# Single-residue changes in a minibinder against a Streptomyces multi-ubiquitin domain-containing protein

The target is a multi-ubiquitin domain-containing protein from Streptomyces, possibly a single domain of it.

Target sequence: MTTADIQQQETGGKPVTVTVDGEPVEVPKRTTPNAVLGLAGIDAATHYLVRITGRHQHSFADRGEEEITVHERETFVSVSTGPTPTA

Starting binder sequence: PSRAEIIRMLSTTYLELDDQFDAVKEEIDALEAKGESTFILVMRLGYVLGKMRTFLAVIREALGGDEKRFRKYRDEFEHQRLRFEGALARAAAQ

Backbone model:
């Protein structure tokens, strides 16, 4: 719990807790898939994020810099693409 | 106001609705964890989702047919719709 939570009624809101590959990770509510991977200790150059909602899987392959809204207790997994240099 | 300013204002309003959706969804989750009825809150969640859908149409118009930029907003809405559908299905099973 941080002092920033005193400002939770302001823009941006407080961080949310999600799981990435089964591990809890605190992430900003507005973030990017690559940032979520980075916070989970996963290399975004070799992995992409997938969001699991029930039986639905939403892939963020090639969309790692797209801003998304993350919600409390969401489930993510990482998927390896194999290393490919990007410019 | 410029087109960019209009889109920014619309995006901000949409995110406020999204926050309202999240707040109701958190209450639903709490009741589900306690085994309590969620019916009324699921109806409220649907109401918020409906407002988000209406506002999404306004955003699409403001983007002037730029489907690449609109895809992001549609995908975020579809995610919340899936979360609502799940909550609705669970409430119906109570």
């Amino acid at each position: 719990m941080t002092t920033a939570d005193i400002q939770q009624q302001e823009t941006g809101g407080k961080p949310v807790t999600v799981t990435v590959d089964g591990e809890p990770v605190e992430v900003p509510k507005r973030t990017t898939p690559n940032a979520v991977l980075g916070l989970a200790g996963i290399d975004a150059a070799t992995h992409y994020l997938v969001r699991i909602t029930g039986r639905h899987q939403h892939s963020f392959a090639d969309r790692g810099e797209e801003e998304i809204t993350v919600h409390e207790r969401e489930t993510f997994v990482s998927v390896s693409t194999g290393p490919t240099p990007t410019a | 106001p410029s087109r960019a300013e209009i889109i920014r204002m619309l995006s901000t309003t949409y995110l406020e609705l999204d926050d309202q959706f999240d707040a109701v969804k958190e209450e639903i989750d709490a009741l589900e964890a306690k085994g309590e009825s969620t019916f009324i809150l699921v109806m409220r969640l649907g109401y918020v989702l409906g407002k988000m859908r209406t506002f999404l149409a306004v955003i699409r118009e403001a983007l002037g047919g730029d489907e690449k930029r609109f895809r992001k907003y549609r995908d975020e809405f579809e995610h919340q719709r899936l979360r609502f559908e799940g909550a609705l299905a669970r409430a119906a099973a109570q």

All structures and binding effects described here are computational predictions, and none comes from experiment.

(1) The design with asparagine in place of His79, on the binder's third helix, is predicted to be a much better binder than the start. Histidine hydrogen-bonds to and packs against target Arg51, Thr53 and Glu74. Asparagine keeps the hydrogen bonds to Thr53 and Glu74 and the packing on Arg51. Binder Leu82 now reaches target Thr53, while binder Leu15 eases away from target Arg30. The smaller amide may fit this polar site more comfortably. This becomes the working design.

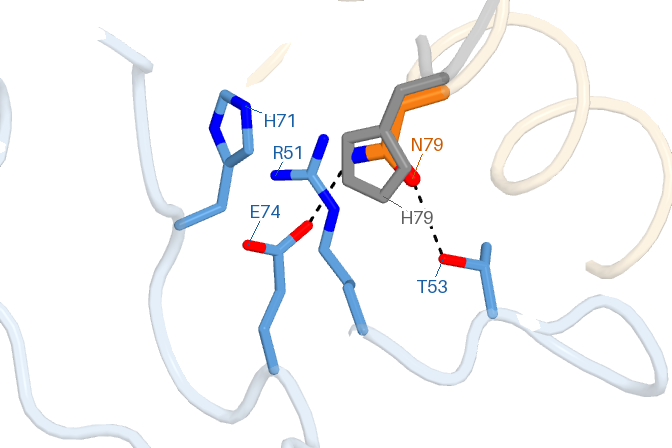
Asparagine (orange) in place of His79 (gray), with target Arg51, Thr53, His71 and Glu74 (blue). Throughout, dashed lines are the polar contacts of just the one model drawn; the text goes by what most predictions agree on, which may be fewer bonds.

(2) With serine in place of Arg83, predicted affinity stands below that of the working design. Arginine, on the third helix, lies against target His71, whereas serine only grazes target Thr53. Serine is probably too short to cover this surface, and renewed contact between binder Leu15 and target Arg30 does not compensate.

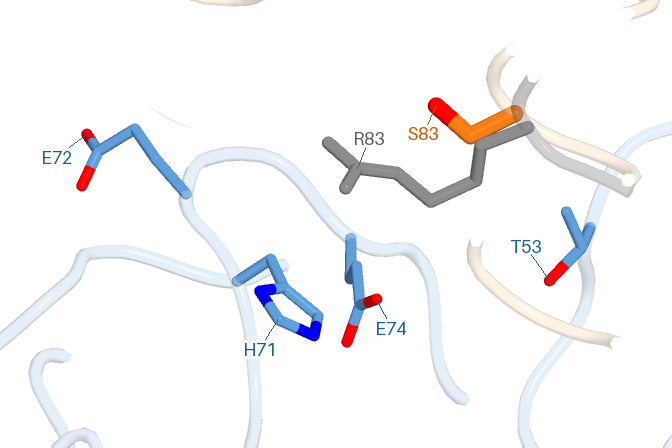
Serine in place of Arg83, with target Thr53, His71, Glu72 and Glu74.

(3) For phenylalanine in place of Tyr14, the computed outcome against the working design is a wash. Neither ring at this first-helix position touches the target consistently, so the hydroxyl appears to matter little. Tyrosine is retained.

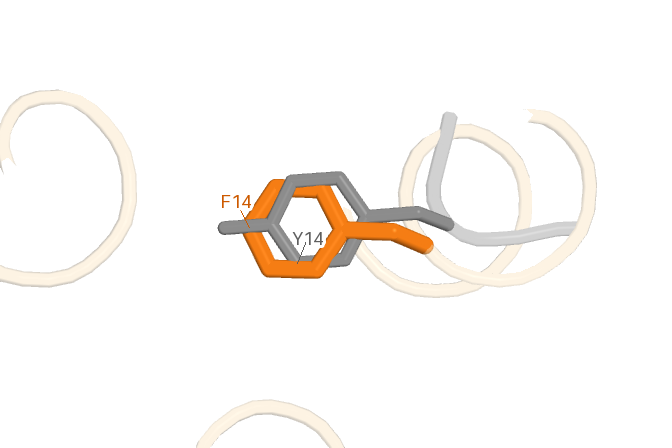
Phenylalanine in place of Tyr14, with no target residue near enough to draw.

(4) Versus the working design, leucine in place of Asp75 is predicted to bind far worse. The third-helix aspartate rests against target His58 and forms a salt bridge with target Arg63, although it also lies near the like-charged target Glu66. The leucine variant cannot be placed reliably on the target. Losing the charge pair is a plausible cause.

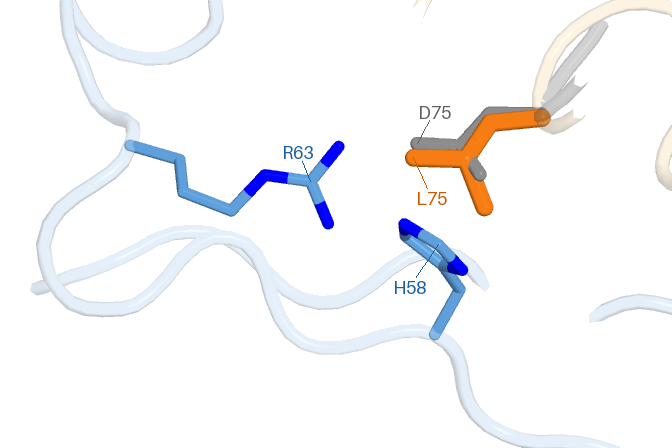
Leucine in place of Asp75, overlaid on the earlier pose, with target His58 and Arg63.

(5) The design with arginine in place of Asp18 is modelled as a severely compromised binder, with no dependable bound arrangement. Aspartate, on the first helix, only brushes target Thr69 and His71 in the working design, so its direct contacts do not explain the loss. Its negative charge may suit a neighbourhood that includes target Lys29 and Arg30.

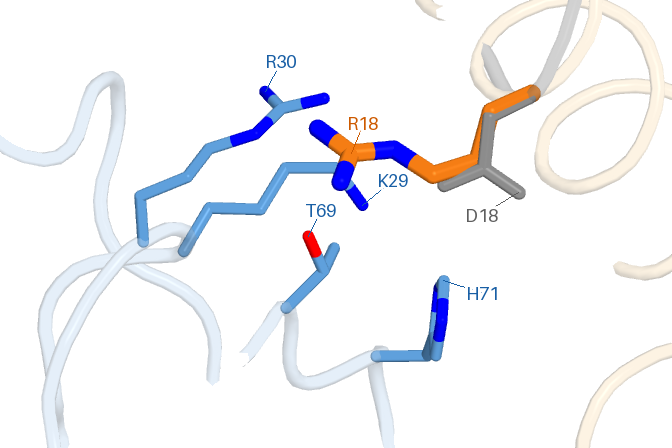
Arginine in place of Asp18, overlaid on the earlier pose, with target Lys29, Arg30, Thr69 and His71.

(6) With leucine in place of Arg83, expected affinity falls far below that of the working design. Leucine keeps the packing on target His71 and adds target Thr53, while binder Glu76 trades a hydrogen bond to His71 for a salt bridge with target Arg51. Touching His71 is evidently not enough. Taken with serine, this suggests a preference for a long, polar or positive side chain.

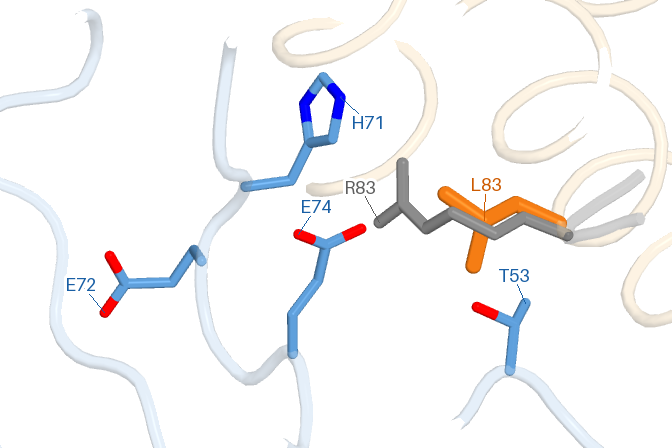
Leucine in place of Arg83, with target Thr53, His71, Glu72 and Glu74.

(7) The predicted result of phenylalanine in place of Leu15, compared with the working design, is neither gain nor loss. Leucine, on the first helix, makes only glancing contact with target Arg30, and the larger ring packs against it. The added contact brings no evident benefit, and leucine stays.

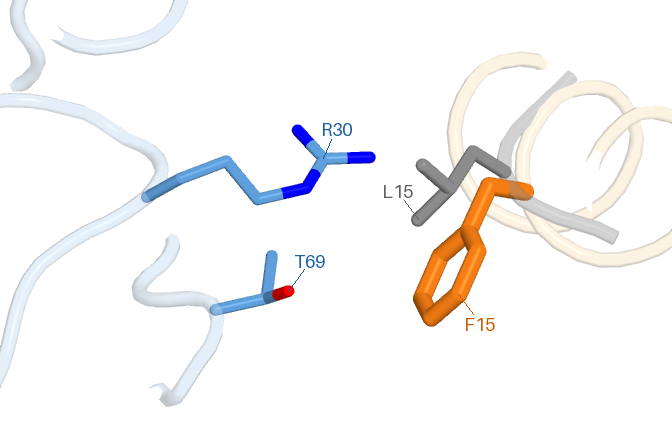
Phenylalanine in place of Leu15, with target Arg30 and Thr69.

(8) Relative to the working design, arginine in place of Asp19 is computed to bind much more weakly. This first-helix aspartate lightly touches target Lys29 and Arg30, and forms a salt bridge with the latter in the starting design. The arginine variant yields no trustworthy complex, plausibly because it brings a positive charge up to a positive patch.

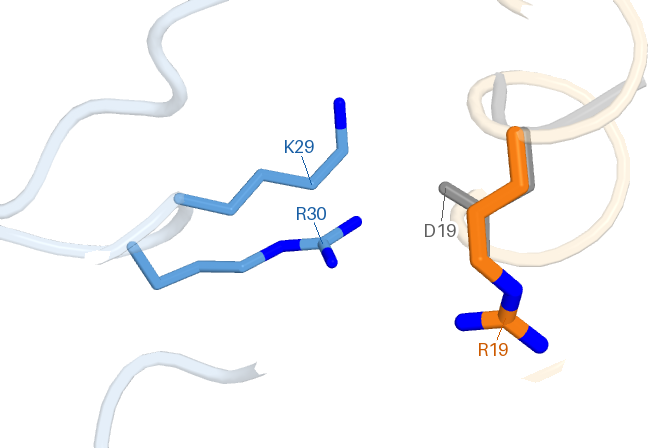
Arginine in place of Asp19, overlaid on the earlier pose, with target Lys29 and Arg30.

(9) The design with alanine in place of Glu16 behaves in prediction as an improved binder, and becomes the working design. Neither residue at this first-helix position has a persistent target contact. Elsewhere, binder Leu15 settles against target Arg30, and binder Glu76 packs on target Ile68 while losing its hydrogen bond to target His71. The benefit is presumably indirect, perhaps reflecting alanine's strong preference for helices.

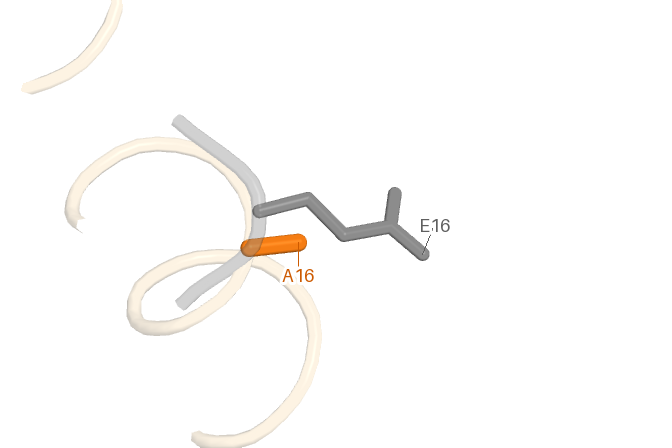
Alanine in place of Glu16, with no target residue near enough to draw.

(10) With methionine in place of Asp75, modelled affinity lies far below that of the working design. Aspartate contacts target His58 and pairs with target Arg63, whereas the variant has no reliable placement. A flexible nonpolar chain fails as the branched leucine does, which strengthens the inference that the carboxylate matters.

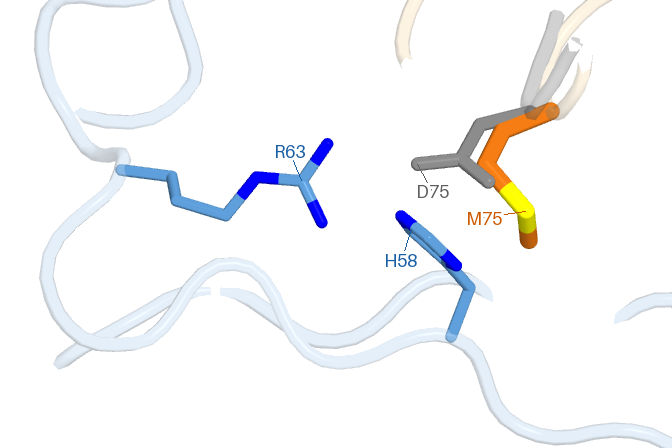
Methionine in place of Asp75, overlaid on the earlier pose, with target His58 and Arg63.

(11) For asparagine in place of Asp18, the predicted outcome against the working design is a large loss. Aspartate's contacts with target Thr69 and His71 are marginal, yet no convincing bound structure emerges without it. Because asparagine is nearly the same size but neutral, charge is the likelier requirement.

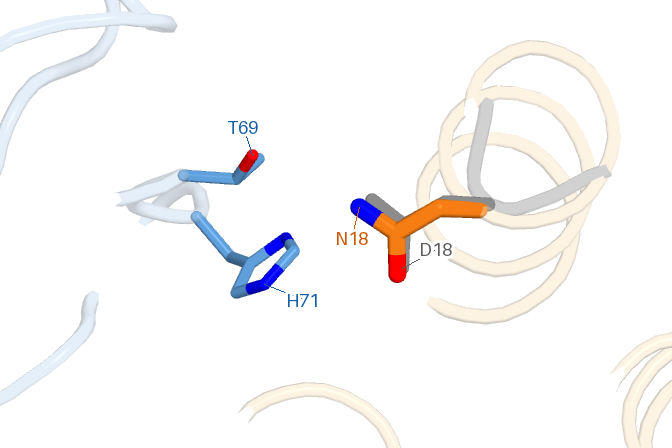
Asparagine in place of Asp18, overlaid on the earlier pose, with target Thr69 and His71.

(12) Versus the working design, valine in place of Leu15 is expected to bind about equally well. Leucine now packs against target Arg30 and has a backbone hydrogen bond with it, while valine scarcely reaches it. Binder Lys72 leaves target Glu66, and binder Glu76 exchanges packing on target Ile68 for a hydrogen bond to target His71. Position 15 seems tolerant of different hydrophobic sizes, and the change is not kept.

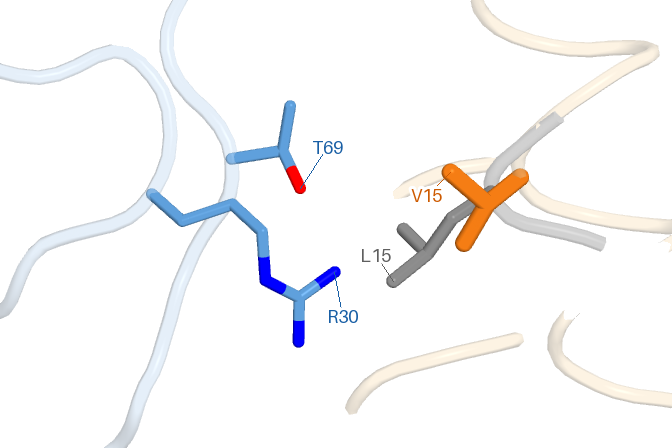
Valine in place of Leu15, with target Arg30 and Thr69.

(13) The design with histidine in place of Gln80 is predicted to be a poorer binder than the working design. Both side chains reach from the third helix to pack against target His71. The hydrogen bond to His71 passes from binder Asp22 to binder Asp18, which also gains a salt bridge with target Lys29. The rigid ring may fit less well here, though the contacts do not settle the cause.

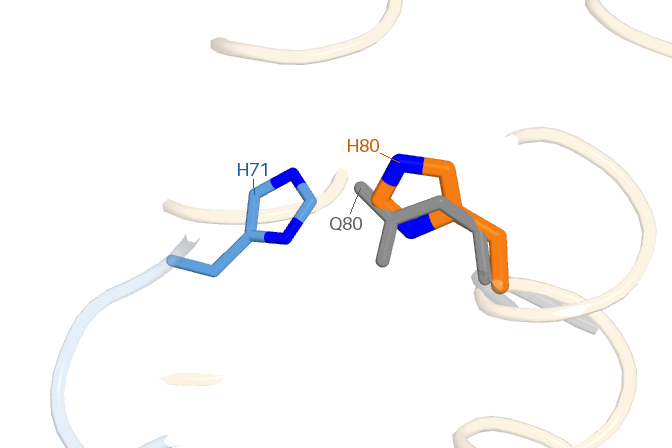
Histidine in place of Gln80, with target His71.

(14) With asparagine in place of Gln80, computed affinity stands about level with that of the working design. The shorter amide largely withdraws from target His71, which gains hydrogen bonds from binder Asp18 and Arg83 and packing from Asp18. Binder Asp22 again loses its hydrogen bond to His71, so that loss alone is unlikely to explain the previous result. Glutamine is retained.

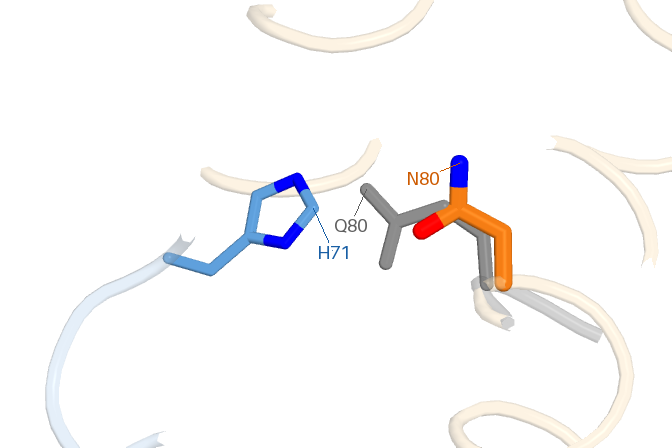
Asparagine in place of Gln80, with target His71.

(15) The modelled outcome of leucine in place of Asp18, set against the working design, is a heavy loss. Where aspartate skims target Thr69 and His71, leucine leaves the binder without a credible position on the target. Positive, neutral polar and hydrophobic replacements all fare badly, consistent with a need for the acid.

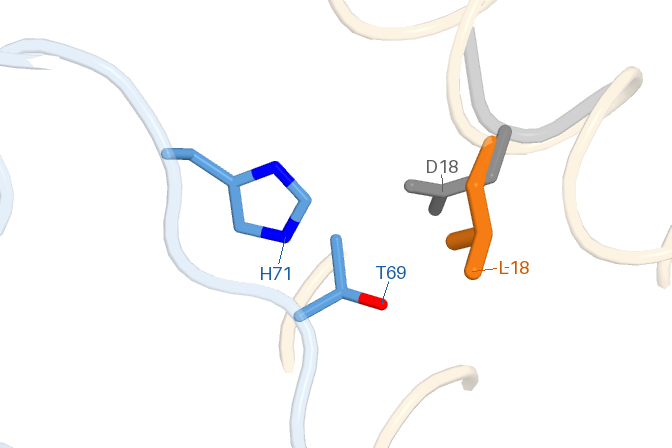
Leucine in place of Asp18, overlaid on the earlier pose, with target Thr69 and His71.

(16) Compared with the working design, serine in place of Leu82 is predicted to bind far worse. The third-helix leucine covers target strand residues Thr53 and His56, and serine reaches only Thr53. Binder Glu26 loses its salt bridge with target Arg73, binder Lys72 leaves target Glu66, and binder Glu76 shifts from target Ile68 to His71. Nonpolar bulk across these strands probably helps seat the binder.

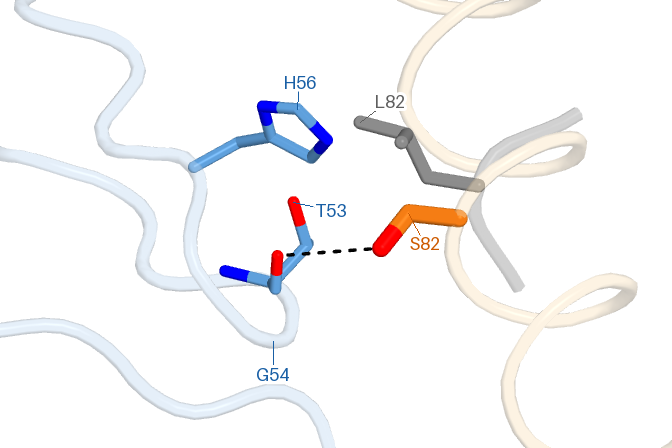
Serine in place of Leu82, with target Thr53, Gly54 and His56.

(17) The design with proline in place of Lys72 is computed to be an improved binder, and becomes the working design. Lysine packs against target Glu66, which proline hardly touches. Binder Glu76 moves from target Ile68 to a hydrogen bond with target His71, and binder Gln80 no longer packs on His71. The contacts offer no clear explanation. Proline usually disrupts helices, but this early in the third helix it may be tolerated and stiffen the backbone.

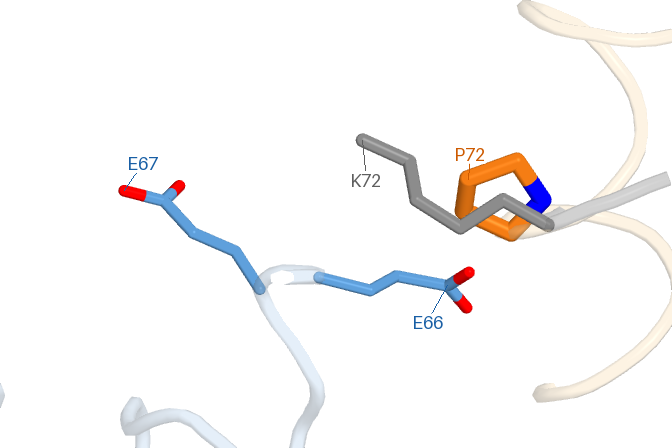
Proline in place of Lys72, with target Glu66 and Glu67.

(18) With glutamate in place of Leu41, predicted affinity roughly matches that of the working design. The position is on the second helix, and neither side chain makes lasting contact with the target, which probably explains why the added charge matters so little. Leucine stays.

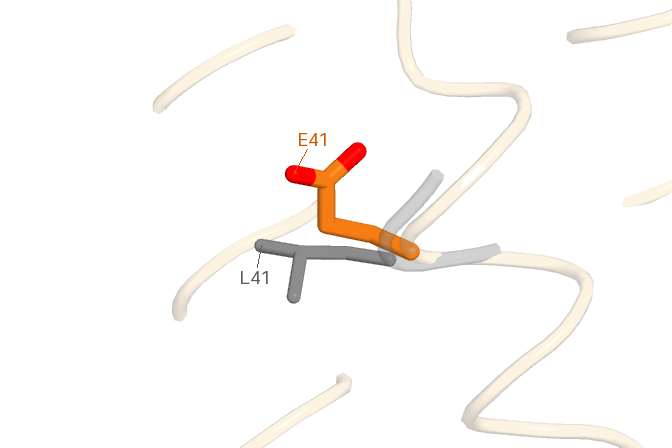
Glutamate in place of Leu41, with no target residue near enough to draw.

(19) For serine in place of Arg83, now alongside binder Ala16 and Pro72, the expected outcome against the working design is a loss. Packing on target His71 again gives way to a faint contact with target Thr53, and new packing by binder Glu76 on His71 does not make up for it. The preference for arginine holds in both backgrounds.

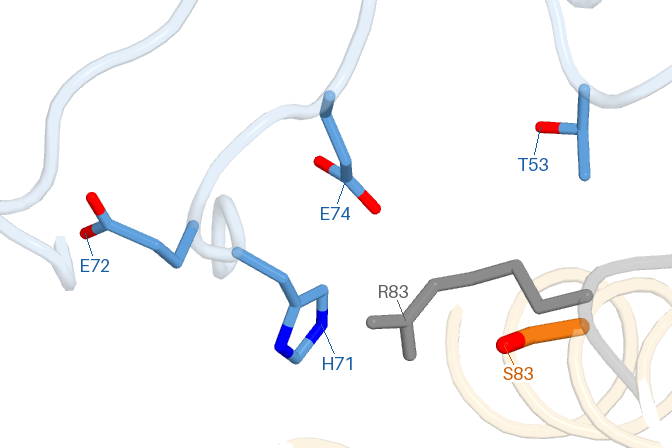
Serine in place of Arg83, with target Thr53, His71, Glu72 and Glu74.

Design 17 ranks best overall. It carries alanine in place of Glu16, proline in place of Lys72 and asparagine in place of His79, and is predicted to bind far better than the start.

Final binder sequence: PSRAEIIRMLSTTYLALDDQFDAVKEEIDALEAKGESTFILVMRLGYVLGKMRTFLAVIREALGGDEKRFRPYRDEFENQRLRFEGALARAAAQ

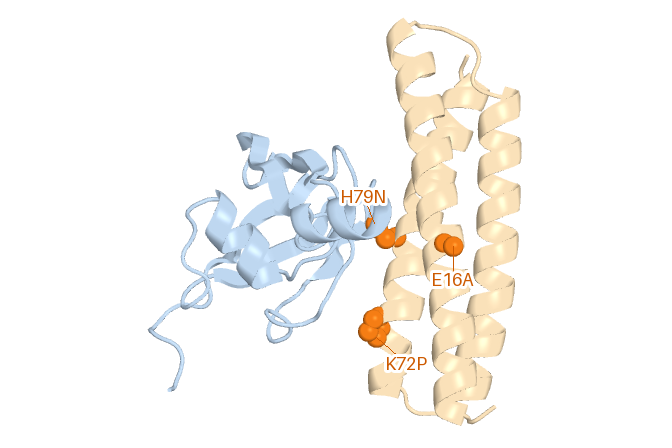
The final complex, with the target pale blue, the binder pale orange and side chains that differ from the start as orange spheres.

The predictions favor a binder whose first helix presents acidic side chains to the target's basic loop residues. In the final model, binder Asp19 pairs with target Arg30, binder Asp22 with target Lys29, and binder Glu26 and Asp29 with target Arg73, although only Asp19 among these is tested by a change. Binder Asp18 is also strongly favored despite its slight contacts.

On the third helix, the predictions favor an acid at 75 for target Arg63, a small amide at 79 for target Thr53 and Glu74, a hydrophobic side chain at 82 over target Thr53 and His56, and arginine at 83 against target His71, which also hydrogen-bonds to binder Asp22 and Glu76. Alanine at binder position 16 and proline at 72 appear to help indirectly, while positions 14, 15 and 41 tolerate the changes tried and position 80 accepts either amide. The binder changes to avoid, on these predictions, are removing the acid at 18 or 75, reversing the charge at 19, placing histidine at 80, shrinking Leu82 to serine, and replacing Arg83 with serine or leucine.